Tuning a nanobody against a DUF192 domain protein

The starting design is a nanobody set against a DUF192 domain-containing protein from candidate phyla bacteria. All structures and binding changes here are computed predictions, not measurements.

Target: MATALAFWGHTFIPATPAVDIGRVHIPVEIARDDASLQKGLSGRVSLDPEKGMLFVFPKPDIYPFWMPDMYFPIDIIWINSGYVVDITADVPNDFDPHNPKFYAPKTPVQYVLEVNAGFARTQNINIGDKAVLRI

Starting nanobody: EVQLVESGGGLVQPGGSLRLSCTASGMIFDINAMGWYRQAPGNQRELAATIQSNGDTEYADSVKGRFTISRDKNTVYLQMNSLKPEDTAVYYCHLAIGLPPNLGELYWGQGTQVTVSS

Modelled complex:
Amino acid sequence: MATALAFWGHTFIPATPAVDIGRVHIPVEIARDDASLQKGLSGRVSLDPEKGMLFVFPKPDIYPFWMPDMYFPIDIIWINSGYVVDITADVPNDFDPHNPKFYAPKTPVQYVLEVNAGFARTQNINIGDKAVLRI
Amino acid sequence: EVQLVESGGGLVQPGGSLRLSCTASGMIFDINAMGWYRQAPGNQRELAATIQSNGDTEYADSVKGRFTISRDKNTVYLQMNSLKPEDTAVYYCHLAIGLPPNLGELYWGQGTQVTVSS
């Protein structure tokens, strides 16, 4: 038996989380708790070409990312104070434990958007673009 | 507990040189990145130079050709030549340590003041 509350939820259609960068609308999964922030996209076979993962940190900082167990290349779009402040494009998924690499922004960020490699170039996303978080 | 000990800052005239060092101690894994970010008054902290455990380096455009980062295991050095007033800032040692999965742990030193003025 569905409770009467199930029918009362018709007005609660939450918007799908997204990041708007200029005119580009990017549906996202949110990584906000410690486990999801550490996990990120690692272990995933693929990411939908039009979607991303948005990391939401409690404060701006120089968060270091690295790529063990990544199966596809990504672009990292670093966001702070409503703007794209840095982009690390074409991060390969060829992790080598004898030659590991960290990726970090040049200035502090509170939000990090990971998308498939080439997305920023194809969508003409650039440093300085306005980024609106629909989260 | 991880600790970062910085040294080498100070006051220097334009065109002068300084050498910063930073030693990481405590439980340090072989997979790491070290370097410096700097913060001038009224500005946000920004990249100066980093070096990965694999030897790869990255420099801010504003310091390329003037700053050289190098490392000896858990000690990182920043040779700063041809210093300009624009280089005046607090320089913070940064350490990133790789732990699975995707996000590394980050650590900051206490900062060392570099002042370039006549």

Both chains are numbered sequentially, without an antibody numbering scheme. The binder's CDR3 makes backbone hydrogen bonds with target Gln38, Pro64 and Trp66, while CDR1 and CDR2 meet the target loop around Phe102. In the framework, binder Tyr37, Leu47 and Glu58 hold target Lys106. Each mutant is built on the best design so far, the template, and its changes are kept only if it is predicted to bind better.

1. Introducing Q52N and L106I is predicted to leave binding intact. In CDR2, the shorter Asn52 hydrogen-bonds to the backbone of target Pro100 instead of Phe102. In CDR3, Ile106 gives up target Asp61 and Tyr63 but gains Ile62. Both positions seem to allow some rearrangement.

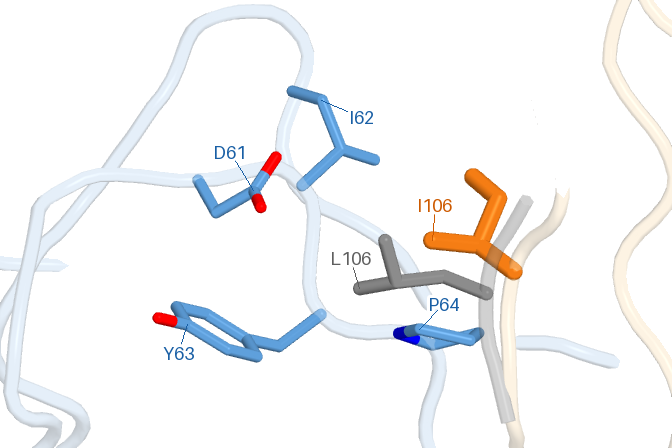
L106I beside target Asp61 to Pro64, with the old side chain gray, the new one orange and target residues blue. Dashes in these pictures mark polar contacts in a single prediction; the discussion ignores those that don't recur across predictions.

2. For A33L, H94F, P100I and P101K, predicted affinity is essentially unaltered. Binder Leu33 still meets target Phe102, and Phe94 settles against target Ile62. Replacing the CDR3 prolines loosens contact with target Trp66, so gains and losses may cancel.

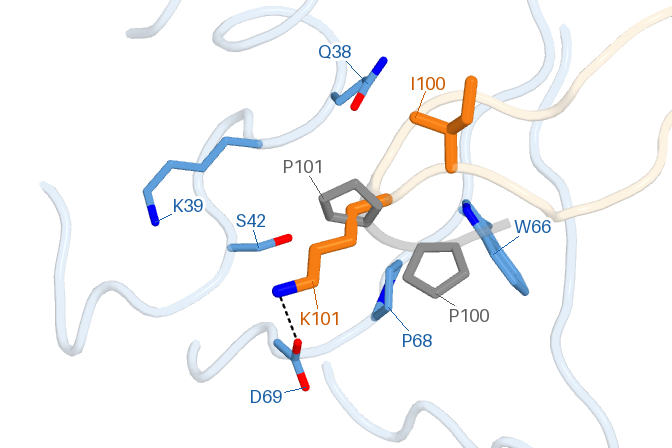
P101K and P100I near target Gln38, Lys39 and Trp66.

3. The mutant with N32K and L103A falls far short of the template in predicted binding. In CDR1, Lys32 gains contact with target Pro100 and Phe102. In CDR3, however, alanine cannot reach target Leu37, Phe57 and Phe65 as Leu103 does. Vacating that hydrophobic patch is the likelier cause.

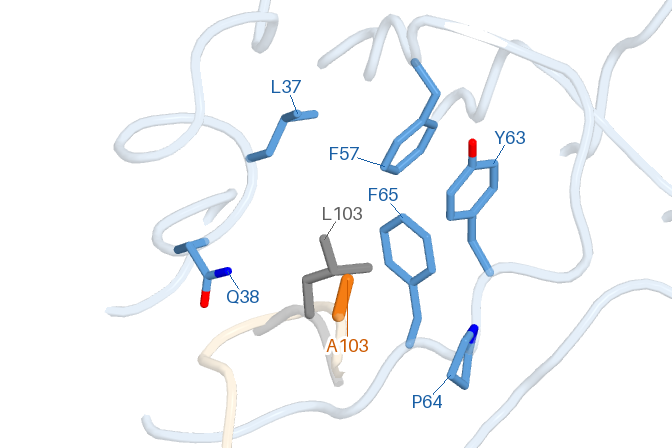
L103A with target Leu37, Phe57 and Phe65.

4. Carrying S53N and A96V, the binder is expected to attach less firmly. Neither residue at CDR2 position 53 holds a steady contact. Binder Ala96 rests against target Pro64 and Phe102, whereas valine only grazes Pro64, suggesting that a branched side chain fits poorly here.

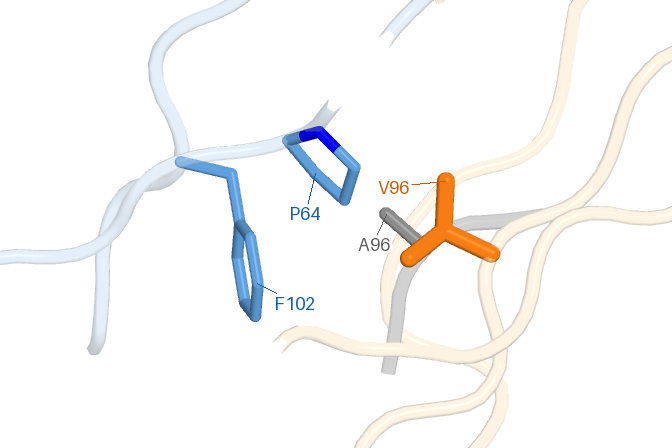
A96V with target Pro64 and Phe102.

5. Introducing P101G and N102R is predicted to raise binding, and this mutant becomes the template. Binder Arg102 keeps the asparagine's backbone bonds to target Gln38 and Trp66, lies along Pro68 and Met70, and forms a salt bridge with Glu114. Binder Gly101 sheds the proline's side-chain contacts but still bonds to target Trp66. Arginine's reach and charge plausibly explain the gain, though glycine may contribute.

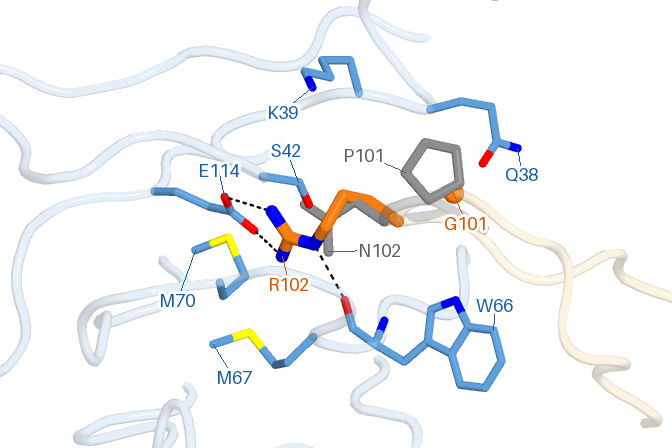
N102R and P101G with target Gln38, Trp66, Met70 and Glu114.

6. With G98L, G101P, R102D and L106N, predicted affinity is severely compromised. Binder Asp102 loses the salt bridge and backbone bonds, and Pro101 bonds to target Gln38 instead of Trp66. Binder Leu98 gains contact with target Trp66 and Phe102, and Asn106 bonds to the backbone of target Ile62, but these apparently cannot compensate.

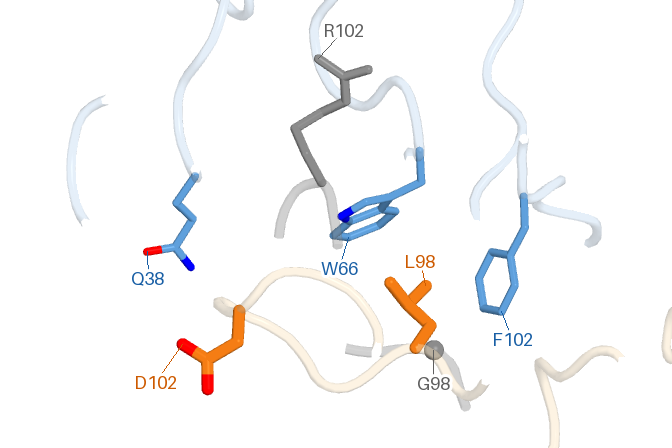
R102D and G98L near target Gln38, Trp66 and Phe102, with the old binder laid onto the new pose.

7. The R102L and L106V mutant greatly underperforms the template in modelled binding. Binder Leu102 keeps the backbone bonds and touches target Lys39, Ser42 and Phe55, but cannot pair with Glu114. Binder Val106 trades target Asp61 and Ile62 for Pro64. Nonpolar contact seems a poor substitute for arginine's polar bonds.

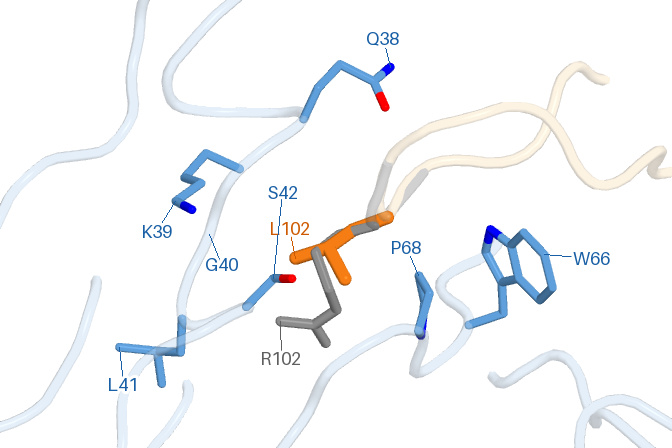
R102L among target Gln38 to Ser42, Trp66 and Pro68.

8. Carrying Q52L and L103F, the binder is predicted to hold less firmly. Binder Phe103 meets the same target residues as leucine, while Leu52 loses glutamine's contact and hydrogen bond with target Phe102. That lost bond may be responsible, although the larger ring could also fit less comfortably.

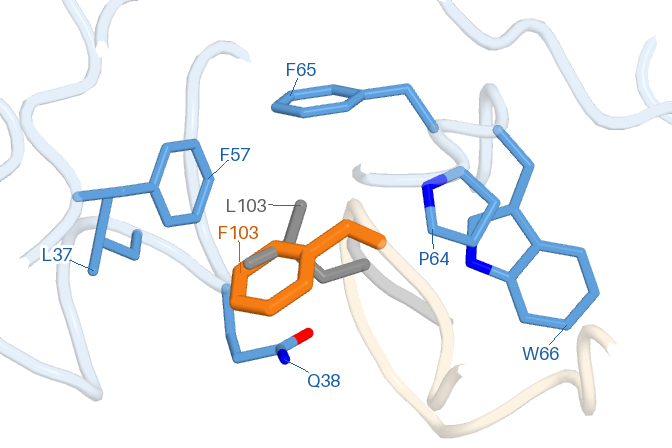
L103F with target Leu37, Gln38, Phe57 and Phe65.

9. Introducing Q52V and G104K is expected to lower binding sharply. The complex cannot be modelled reliably, so the new contacts are unknown. In the template, binder Gly104 bonds backbone to backbone with target Pro64, where lysine may find little room. Valine also lacks the amide that binder Gln52 offers target Phe102.

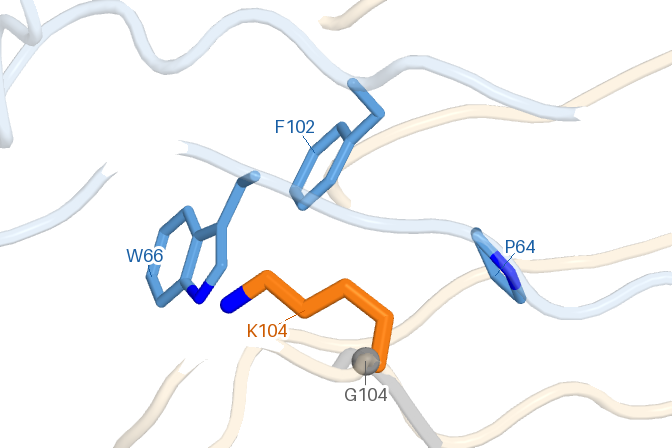
G104K near target Pro64, Trp66 and Phe102.

10. For A33R and N54R, expected affinity is about the same. Binder Arg33 still touches target Phe102, and Arg54 stays against target Asn99 without the former hydrogen bond. Neither arginine finds an acidic partner, and these CDR1 and CDR2 sites appear permissive.

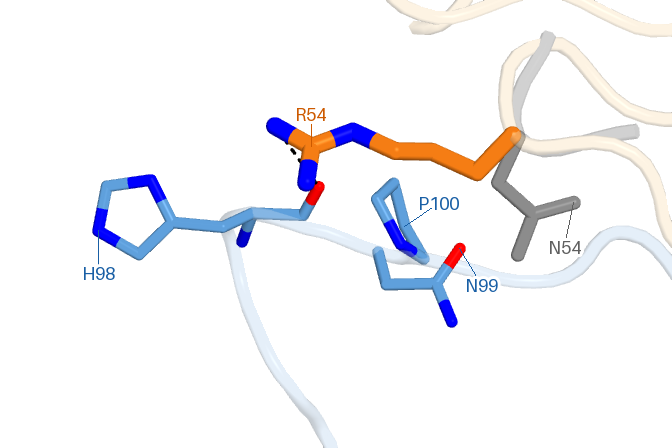
N54R beside target His98, Asn99 and Pro100.

11. The mutant with G98P and L106K outperforms the template in predicted binding and replaces it. Binder Pro98 lies against target Trp66 and Phe102, which glycine only brushes, and may stiffen CDR3. Binder Lys106 adds a salt bridge to target Asp61 and meets Tyr63 and Pro64. Either change could supply the gain.

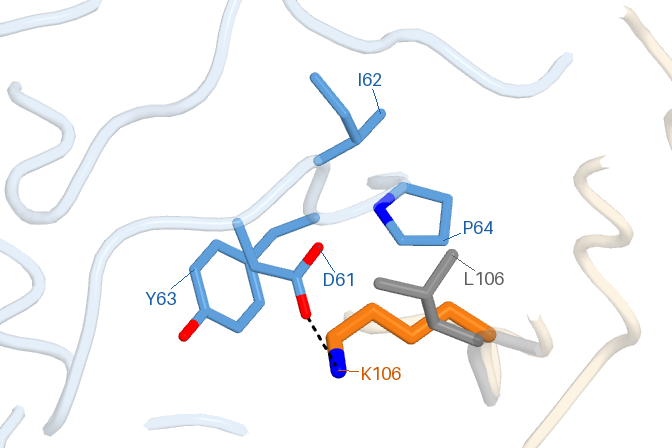
L106K with target Asp61, Ile62, Tyr63 and Pro64.

12. Carrying I31G and G104A, the binder should attach with similar firmness, according to the prediction. In CDR1, Gly31 loosens contact with target Pro100, which binder Phe29 picks up. Binder Ala104 keeps the backbone bond to target Pro64 and touches Phe102, so a methyl group seems to fit.

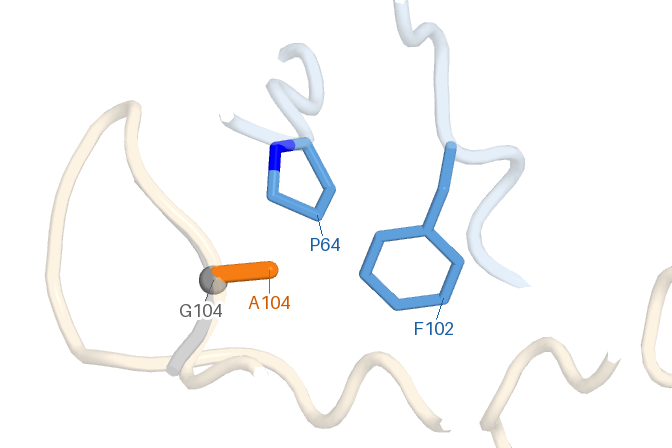
G104A with target Pro64 and Phe102.

13. Introducing I31G, H94V, L99S and K106G is predicted to raise binding, giving a new template. The changed residues do not explain why: Val94 releases target Ile62, Gly106 loses the bridge to target Asp61, and Gly31 and Ser99 touch only lightly. Elsewhere, binder Ser53 bonds to target Asn99 and binder Asp56 pairs with target Lys101. Smaller side chains may let CDR2 seat better.

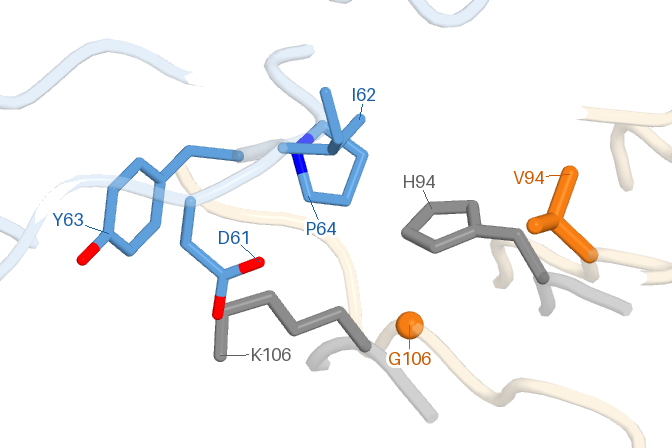
K106G and H94V near target Asp61 to Pro64.

14. With P98A and R102S, predicted affinity is compromised. Binder Ala98 keeps target Trp66 but loses Phe102. Binder Ser102 retains its backbone bonds and adds a hydrogen bond to target Lys39, yet no longer reaches Met70 or Glu114. Both losses probably count.

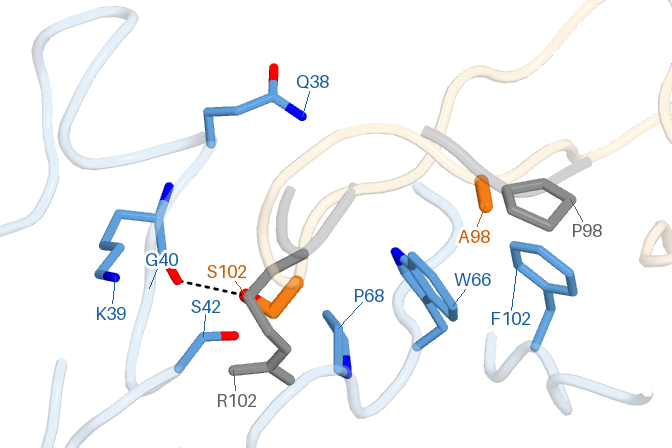
R102S and P98A with target Gln38, Lys39, Trp66 and Phe102.

15. The mutant combining N32V, P98Q, S99I and G101L trails the template by far in predicted binding. Binder Gln98 leaves target Phe102 for Pro97 and Pro100, and Val32 makes no steady contact. Binder Ile99 and Leu101 both bond to target Trp66 through their backbones. Leu101 also touches target Gln38, while binder Arg102 and Leu103 each lose an interaction with it, hinting at a displaced loop.

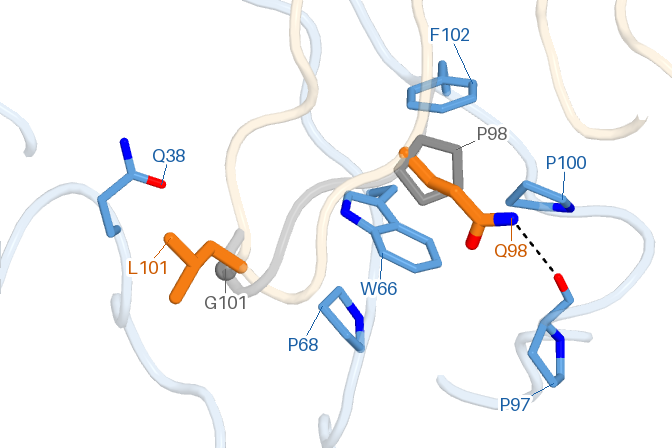
P98Q and G101L near target Gln38, Trp66, Pro97 and Phe102.

16. Carrying S53D, S99L, R102D and L103I, the binder is expected to attach far less firmly. Binder Asp102 keeps its backbone bonds but puts a negative charge near target Glu114, probably repelling it. Binder Asp53 loses the bond to target Asn99, and Ile103 stays on the hydrophobic patch but lets go of target Gln38. Binder Leu99 adds a backbone bond to target Trp66, apparently too little to compensate.

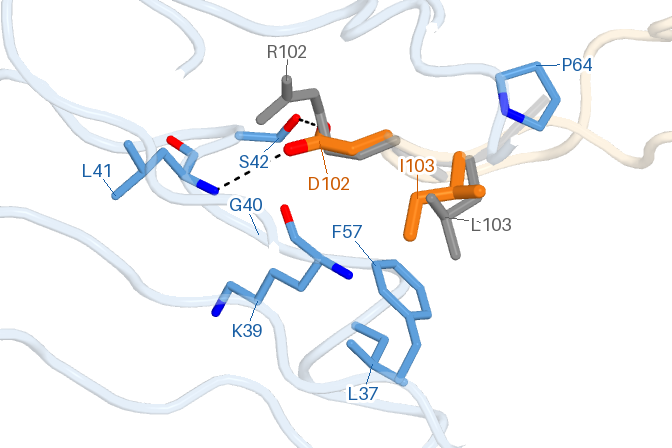
R102D and L103I with target Leu37, Ser42, Phe57 and Pro64.

17. Introducing I97Y and R102F is predicted to lower binding steeply, and no dependable complex emerges. In the template, binder Ile97 only skims target Phe102, while Arg102 pairs with target Glu114. Phenylalanine cannot form that bridge, and two new rings may crowd CDR3.

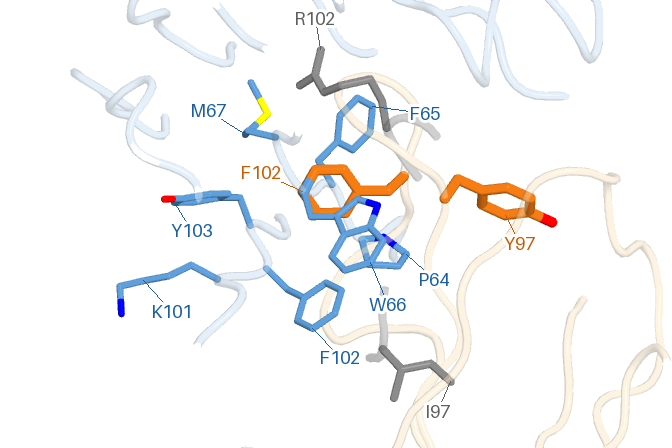
R102F and I97Y near target Phe65, Trp66, Met67 and Phe102.

The best design is mutant 13, which has a confidently modelled interface and is predicted to bind far better than the start. Its net changes are I31G, H94V, G98P, L99S, P101G, N102R and L106G.

Final nanobody: EVQLVESGGGLVQPGGSLRLSCTASGMIFDGNAMGWYRQAPGNQRELAATIQSNGDTEYADSVKGRFTISRDKNTVYLQMNSLKPEDTAVYYCVLAIPSPGRLGEGYWGQGTQVTVSS

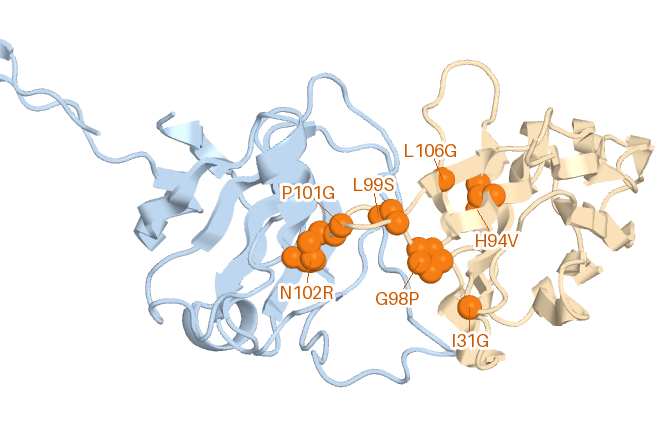
The final complex, with the target pale blue, the binder pale orange and side chains that differ from the start as orange spheres.

Since no change was tested alone, the lessons are inferences. The predictions favor a CDR3 that keeps its backbone bonds to target Gln38, Pro64 and Trp66. They favor arginine at binder position 102, reaching target Glu114, and leucine at 103, covering target Leu37, Phe57 and Phe65. Proline suits binder position 98, against target Trp66 and Phe102, with alanine at 96 and glycine or alanine at 104. Binder position 106 needs neither bulk nor a salt bridge.

Outside CDR3, the favored design keeps an amide at binder position 52, polar CDR2 partners for target Asn99 and Lys101, and the framework's hold on target Lys106. The predictions argue against acidic, hydrophobic or short replacements for binder Arg102, against trimming Leu103 to alanine, and against bulk at 96 or 104 or a hydrophobic side chain at 52.